Mutating a minibinder against a bacterial MbtH domain protein

The starting design is a 68-residue minibinder that rests its first and third helices against a bacterial MbtH domain protein. The structures here are predictions, and every change in binding is computed from them rather than measured.

Target sequence: MNELVQRLSEGEHPVEASLRPEKTATALKESIDRGYVHIKFTDTRGGTDLGVRLDREASNFNEADFEHQTGKVQLVGNLTLNYVKVRCIADIDLATLEGKGYLEPVEA

Starting binder sequence: GPPPLSEKAVDLYYDMAVTMLVFYGVSPKKIASVAKSIREEIKANGSRMNQTIVFKIGEKYLDILEAQ

Computed backbone of the complex, before any changes:
Amino acid sequence: MNELVQRLSEGEHPVEASLRPEKTATALKESIDRGYVHIKFTDTRGGTDLGVRLDREASNFNEADFEHQTGKVQLVGNLTLNYVKVRCIADIDLATLEGKGYLEPVEA
Amino acid sequence: GPPPLSEKAVDLYYDMAVTMLVFYGVSPKKIASVAKSIREEIKANGSRMNQTIVFKIGEKYLDILEAQ
């Protein structure tokens, strides 16, 4: 299995939401509404920025207050990293737009 | 230069870049207008291609298309 996939699948890693045009809770809400969120793993050389196709049924927004930028979201979604199908699970704090996440290989 | 990508790998990275454009609301016609350019950039990067680079390609073409 790819070394980067294995590394990001073991334990929890610091992540941040990678947003445009600016890093705000509003931009994160817009990305969530599009169903496509960029999650960056910050503990790799240069960072590992992933485009995650959001699985809304697996994700949790119950503790989110996007208007006041408080609370948190749990984002769950799918992508392919270095030819390995993976799920990405990330808990993002809305005040900082940072949190912790990890990958799970989906297919053996 | 870096070793070339297989056609399967080029297709995979192309699909990732286009997926980004689709989620950002870019029309199929506009995507078609840049399809060749996206593929050529992916091929030019060769084995250096990764998720960060495909993202930068997607953002580049999103910016180009929004400027029109």
């Amino acid at each position: 299995m790819n070394e980067l996939v294995q590394r990001l699948s073991e334990g929890e890693h610091p992540v941040e939401a990678s947003l445009r045009p600016e890093k705000t809770a509003t931009a994160l809400k817009e990305s969530i509404d599009r169903g496509y969120v960029h999650i960056k793993f910050t503990d790799t050389r240069g960072g590992t920025d992933l485009g995650v196709r959001l699985d809304r049924e697996a994700s949790n927004f119950n503790e989110a207050d996007f208007e006041h930028q408080t609370g948190k979201v749990q984002l769950v979604g799918n992508l392919t990293l270095n030819y390995v199908k993976v799920r990405c699970i990330a808990d993002i704090d809305l005040a900082t737009l940072e949190g912790k996440g990890y990958l799970e290989p989906v297919e053996a | 230069g870096p070793p070339p990508l297989s056609e399967k790998a080029v297709d995979l990275y192309y699909d990732m870049a286009v997926t980004m454009l689709v989620f950002y609301g870019v029309s199929p016609k506009k995507i078609a207008s840049v399809a060749k350019s996206i593929r050529e950039e992916i091929k030019a990067n060769g084995s250096r291609m990764n998720q960060t680079i495909v993202f930068k390609i997607g953002e580049k073409y999103l910016d180009i298309l929004e400027a029109q």

On binder helix 1, Leu12 meets the target's Tyr83, while Met20, Phe23 and Tyr24 gather around target Tyr36. On helix 3, Gln51, Thr52 and Phe55 lie along the target strand bearing Asp49 and Leu50. Further along that helix, Leu62, Asp63 and Glu66 engage Arg20 in a target loop. This design is the first baseline.

The first mutant, Thr52Tyr, replaces a threonine that hydrogen-bonds to the backbone of target Asp49. Predicted affinity falls. The mutant cannot be placed reliably, but a tyrosine ring may be too bulky so near the strand.

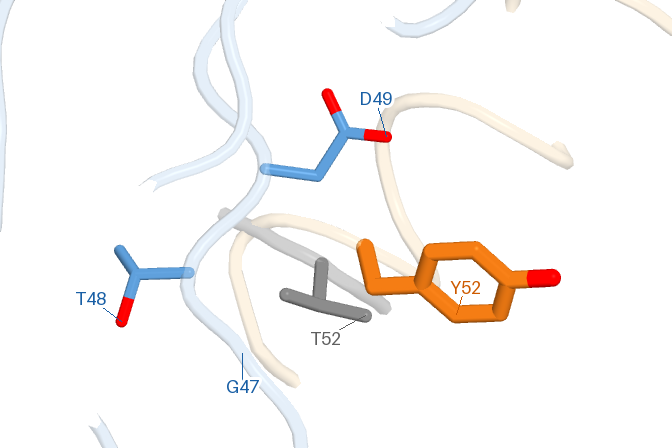
Thr52Tyr beside target Gly47, Thr48 and Asp49, with the old side chain gray, the new one orange and target residues blue. In every panel, a dashed line is a polar contact in that particular model; some don't hold up in repeat predictions, and the text doesn't count them.

Thr52Arg/Phe55Met/Asp63Tyr changes the same threonine, a phenylalanine lying against target His38, Asp49 and Leu50, and an aspartate salt-bridged to target Arg20. The combination is predicted to diminish binding. Its pose is uncertain, and losing either the ring or the negative charge could contribute.

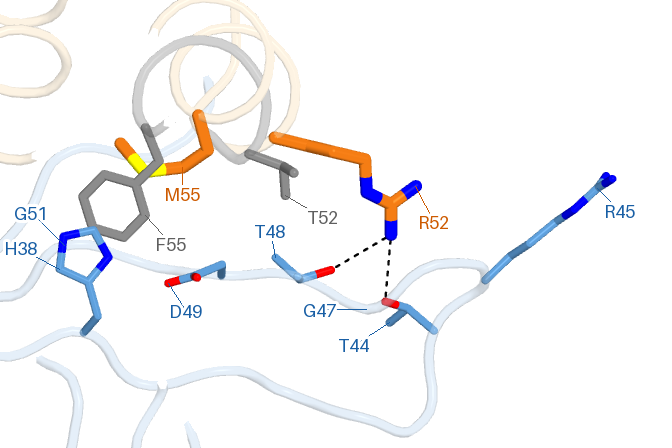
Phe55Met and Thr52Arg with target residues including His38, Thr48 and Asp49.

Tyr13Leu alters a helix 1 residue with no consistent target contact. Predicted affinity is essentially unchanged, and the baseline stays. The leucine's placement is unclear, but the ring seems to contribute little.

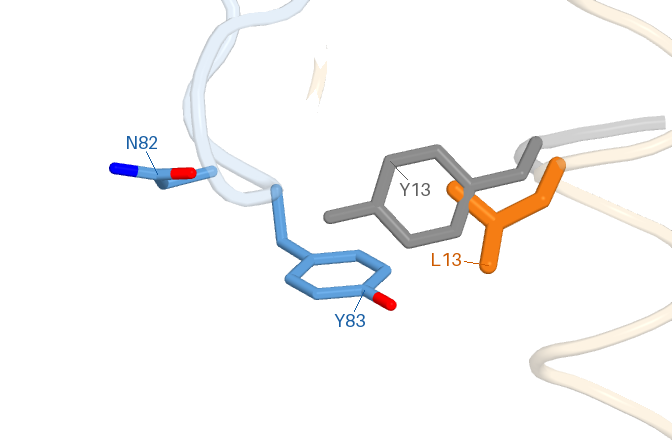
Tyr13Leu with target Asn82 and Tyr83.

Thr52His returns to the threonine bonded to target Asp49. Predicted binding holds steady, and the mutation is not kept. Histidine only grazes Asp49. Binder Lys8 and Phe55 pick up target Tyr83 and Ser18 respectively, while binder Tyr24 leaves target Tyr36. The hydrogen bond is apparently dispensable here, perhaps because the new packing compensates.

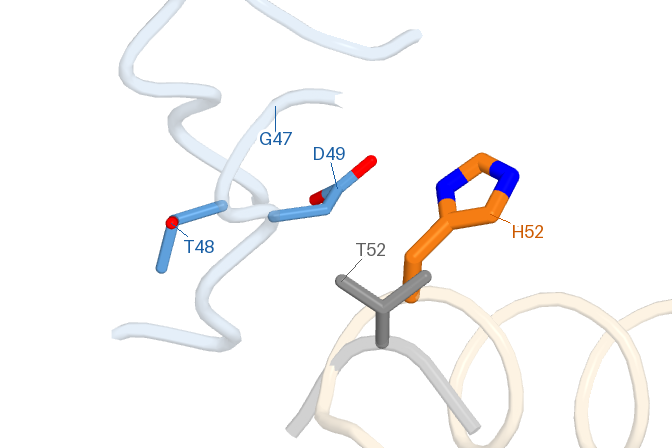
Thr52His beside target Gly47, Thr48 and Asp49.

Met16Asp puts an acid on helix 1, where methionine only brushes target Thr80. Predicted affinity rises, making this the baseline. Asp16 forms a salt bridge with target Arg53, and binder Thr52 now also rests against target Asp49. Trading an underused hydrophobic side chain for a complementary charge probably explains the gain.

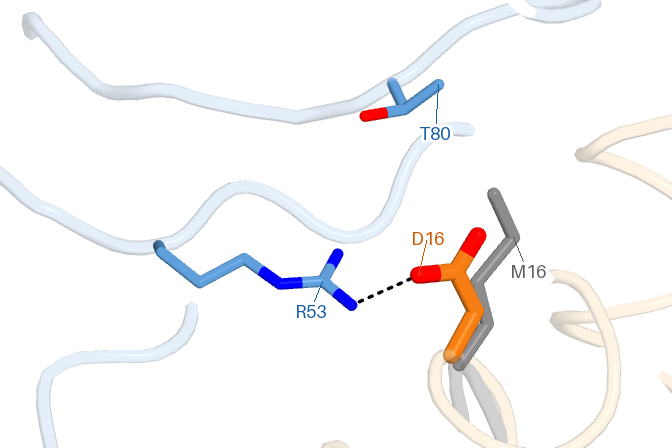
Met16Asp with target Arg53 and Thr80.

In Met20Leu/Phe23Asp/Gln51Thr, the old methionine touches target Tyr36, and the phenylalanine covers target Gly35, Tyr36 and Arg53. The glutamine meets target Leu50 and Leu81 and hydrogen-bonds to the target backbone at Thr80. Predicted affinity falls sharply. No dependable pose emerges, though shortening side chains on both helices plausibly strips away packing.

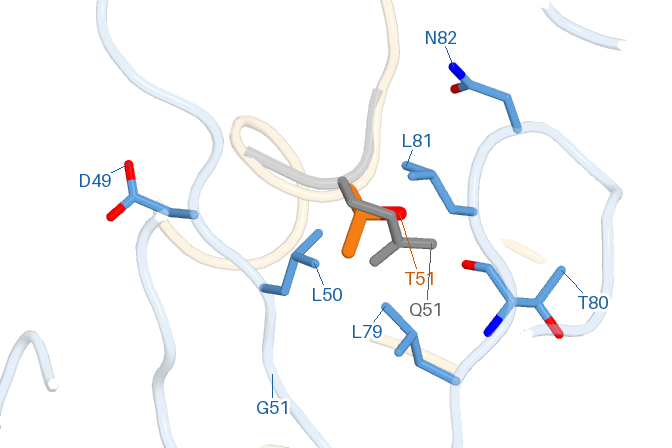
Gln51Thr, overlaid on the baseline pose, with target residues including Leu50, Thr80 and Leu81.

Thr52Tyr is now tried with Asp16 present, where the threonine both bonds to and rests against target Asp49. It is again predicted to diminish binding. Tyrosine scarcely reaches Asp49, although binder Thr19 gains a hydrogen bond to target Arg53. Since histidine gives up the backbone bond without a net penalty, tyrosine's greater size may be the trouble.

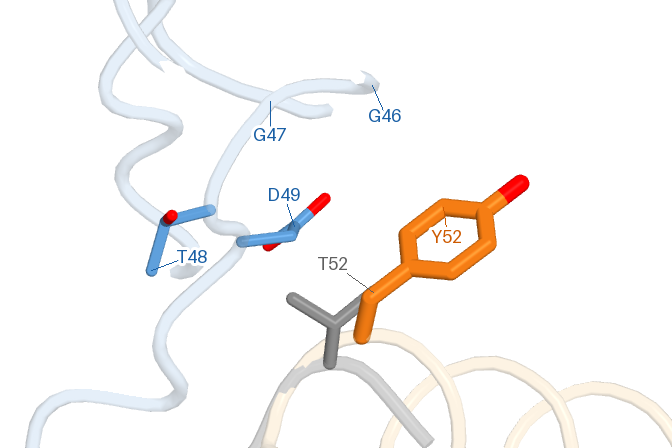
Thr52Tyr beside target Gly46 through Asp49.

Thr19Glu/Phe23Gln/Tyr24Glu replaces a threonine touching target Arg53, the phenylalanine over target Gly35, Tyr36 and Arg53, and a tyrosine against target Arg20, Arg34 and Tyr36. Predicted affinity falls steeply, and the binding geometry is unresolved. Acids might seem suited to these arginines, but arginine also offers a flat surface for rings, and charge apparently cannot replace that packing.

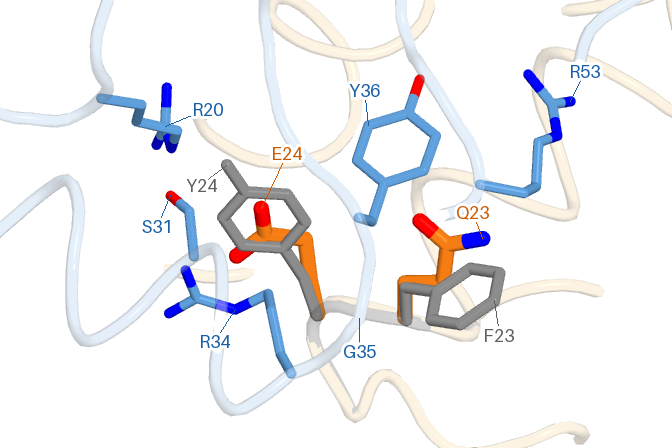
Phe23Gln and Tyr24Glu, overlaid on the baseline pose, with target residues including Arg20, Arg34, Tyr36 and Arg53.

Met20Val changes only the methionine against target Tyr36. It is predicted to diminish binding. There is no trustworthy pose to inspect, but valine has less reach and, being branched near the backbone, suits a helix less well.

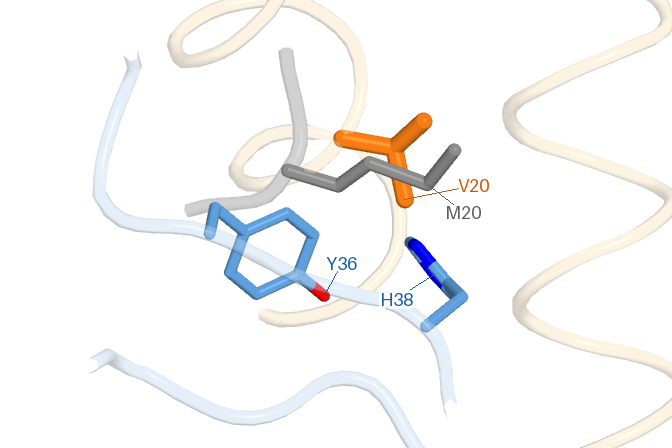
Met20Val with target Tyr36 and His38.

Phe23Tyr/Ser37Asp/Phe55Leu alters the ring over target Gly35, Tyr36 and Arg53, a helix 2 serine without lasting target contact, and the ring now against target His38 and Asp49. It is predicted to boost binding, and all three mutations join the baseline. Tyr23 keeps the same partners, Asp37 stays uninvolved, and Leu55 adds target Leu50 and Gly51. Binder Glu59 takes up contact with target Arg20 as binder Tyr24 loses it, and the binder's Asp16 salt bridge and Gln51 hydrogen bond disappear. A closer fit along the strand may outweigh these losses, but no single mutation can be credited.

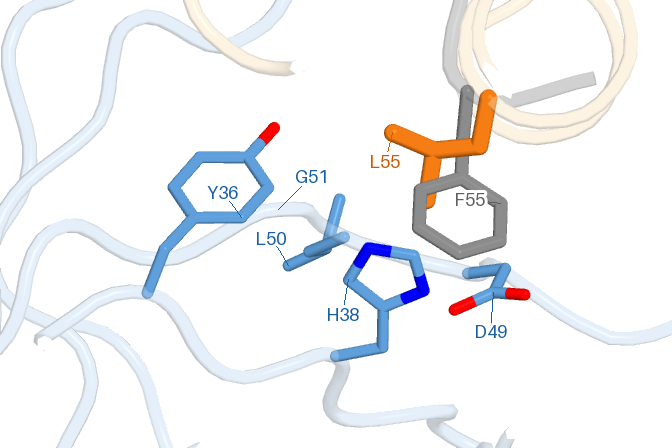
Phe55Leu with target Tyr36, His38, Asp49, Leu50 and Gly51.

Thr19Tyr/Tyr23Ile/Asp63Val changes a threonine now skimming target Tyr36 and Arg53, the tyrosine resting on those residues, and the aspartate paired with target Arg20. Predicted affinity falls a long way. With no reliable pose, the lost ring and lost charge are both suspects, as is the added bulk.

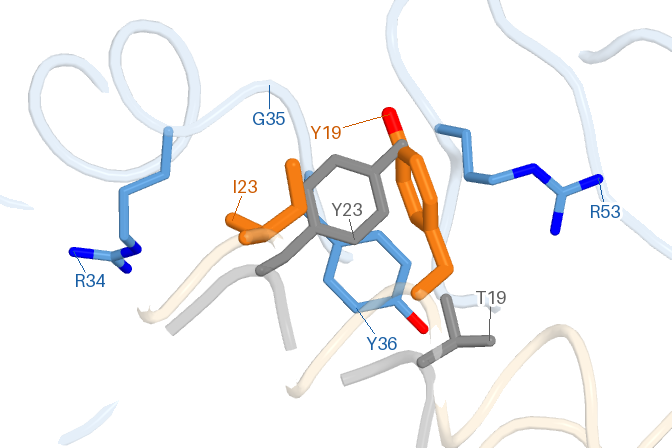
Tyr23Ile and Thr19Tyr with target Arg34, Gly35, Tyr36 and Arg53.

Tyr24Gly removes the side chain lying against target Arg34. This is predicted to diminish binding greatly. The resulting arrangement is uncertain, but glycine probably both empties the contact and loosens helix 1.

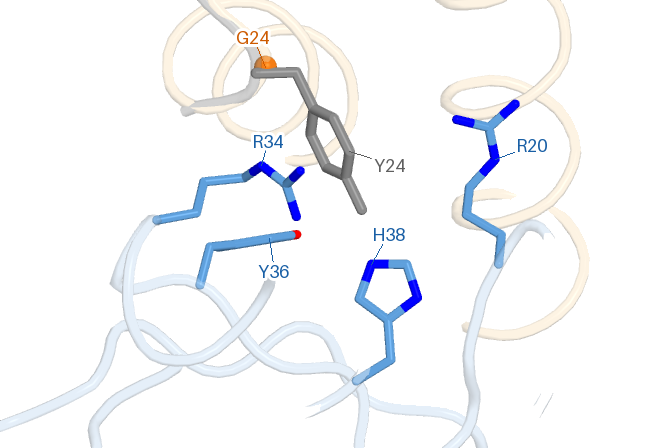
Tyr24Gly, overlaid on the baseline pose, with target Arg20, Arg34, Tyr36 and His38.

Tyr23Gly removes the neighboring ring, which covers target Gly35, Tyr36 and Arg53. Predicted affinity again falls sharply, without a well-defined pose. Lost packing and a more flexible helix are both plausible causes.

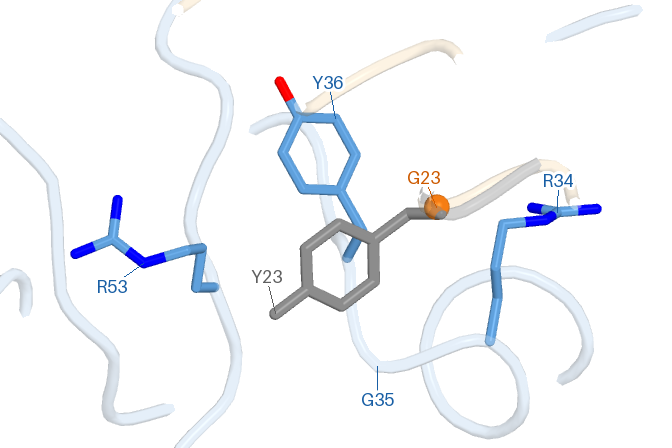
Tyr23Gly, overlaid on the baseline pose, with target Arg34, Gly35, Tyr36 and Arg53.

Tyr23Val offers that same target patch a small hydrophobic side chain. The predicted fall in affinity is large here too. Valine's contacts cannot be established, but the result suggests that hydrophobicity alone is insufficient and the patch needs a broad ring.

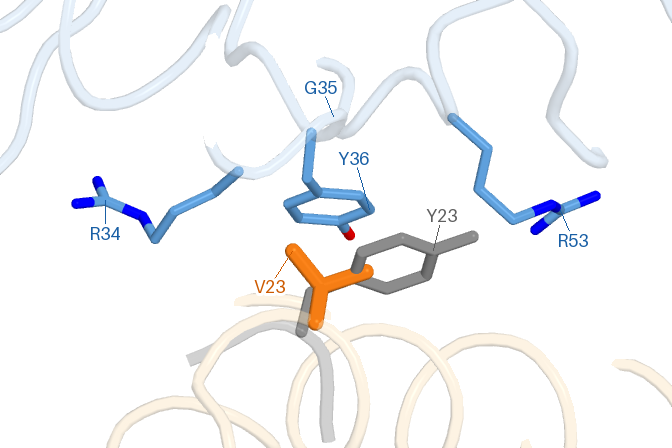
Tyr23Val with target Arg34, Gly35, Tyr36 and Arg53.

Leu55Trp enlarges the residue sitting on target His38, Asp49, Leu50 and Gly51. Predicted affinity rises, and the mutant becomes the baseline. Tryptophan keeps His38 and Asp49 and trades the others for target Ser18, Leu19 and Arg20. Binder Thr19 settles on target Tyr36, binder Leu62 meets Arg20, and binder Thr52 hydrogen-bonds to the backbone of target Gly47. The large indole ring likely helps by spanning from the strands to the loop.

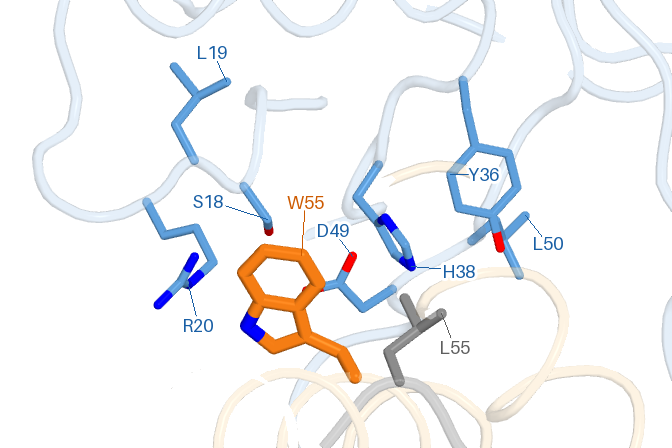
Leu55Trp with target residues including Ser18, Leu19, Arg20, His38 and Asp49.

Glu59His changes a helix 3 acid that now only lightly touches target Arg20. It is predicted to diminish binding. Histidine lies against Arg20 and hydrogen-bonds to it, but that arginine loses its packing with binder Leu62 and its salt bridge with binder Glu66. Binder Thr52 also lets go of target Gly47. The new contact seems to cost more than it supplies.

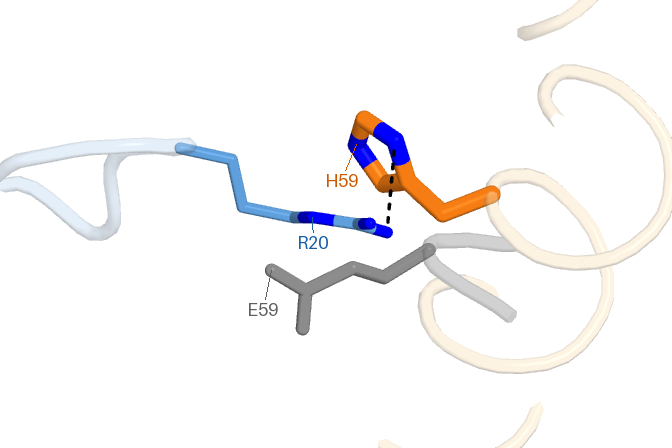
Glu59His with target Arg20.

Leu12Met replaces the leucine against target Tyr83. It is predicted to boost binding and is kept. Methionine meets the same tyrosine, while binder Tyr23 loses touch with target Gly35. These contacts do not explain the gain, though a flexible, sulfur-bearing chain may fit the ring better.

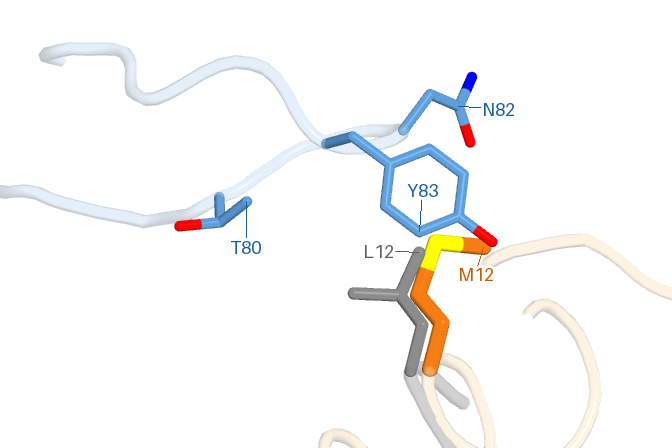
Leu12Met with target Thr80, Asn82 and Tyr83.

The best design is therefore Leu12Met/Met16Asp/Phe23Tyr/Ser37Asp/Phe55Trp. Its predicted affinity is far above that of the starting design, and its interface is modelled with confidence.

Final binder sequence: GPPPLSEKAVDMYYDDAVTMLVYYGVSPKKIASVAKDIREEIKANGSRMNQTIVWKIGEKYLDILEAQ

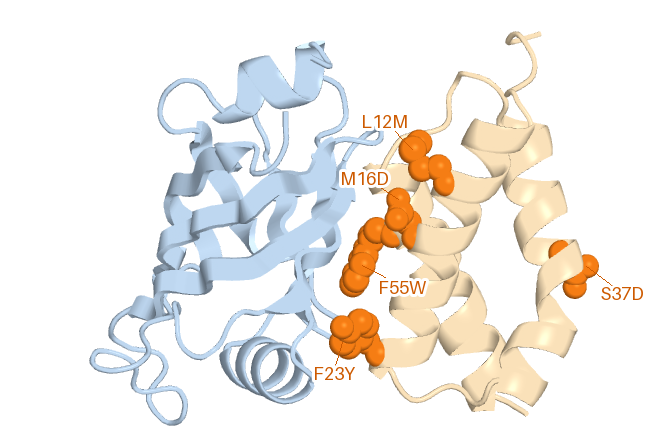
The final complex, with the target pale blue, the binder pale orange and side chains that differ from the start as orange spheres.

Against this target, the predictions favor aromatic rings at binder positions 23 and 24, covering target Tyr36 and the nearby arginines. Methionine is preferred to valine at position 20, beside Tyr36, and to leucine at position 12, against target Tyr83. Aspartate is favored over methionine at position 16, although its salt bridge does not persist. On helix 3, they favor tryptophan at position 55 to reach both strands and loop, and a compact threonine at 52 beside the target backbone, with histidine tolerated. The best design also keeps Leu62, Asp63 and Glu66 around target Arg20, though none is tested alone. The predictions argue against glycine or valine at binder position 23, glycine at 24, tyrosine at 52, and histidine at 59, which appears to disturb the contacts around that arginine.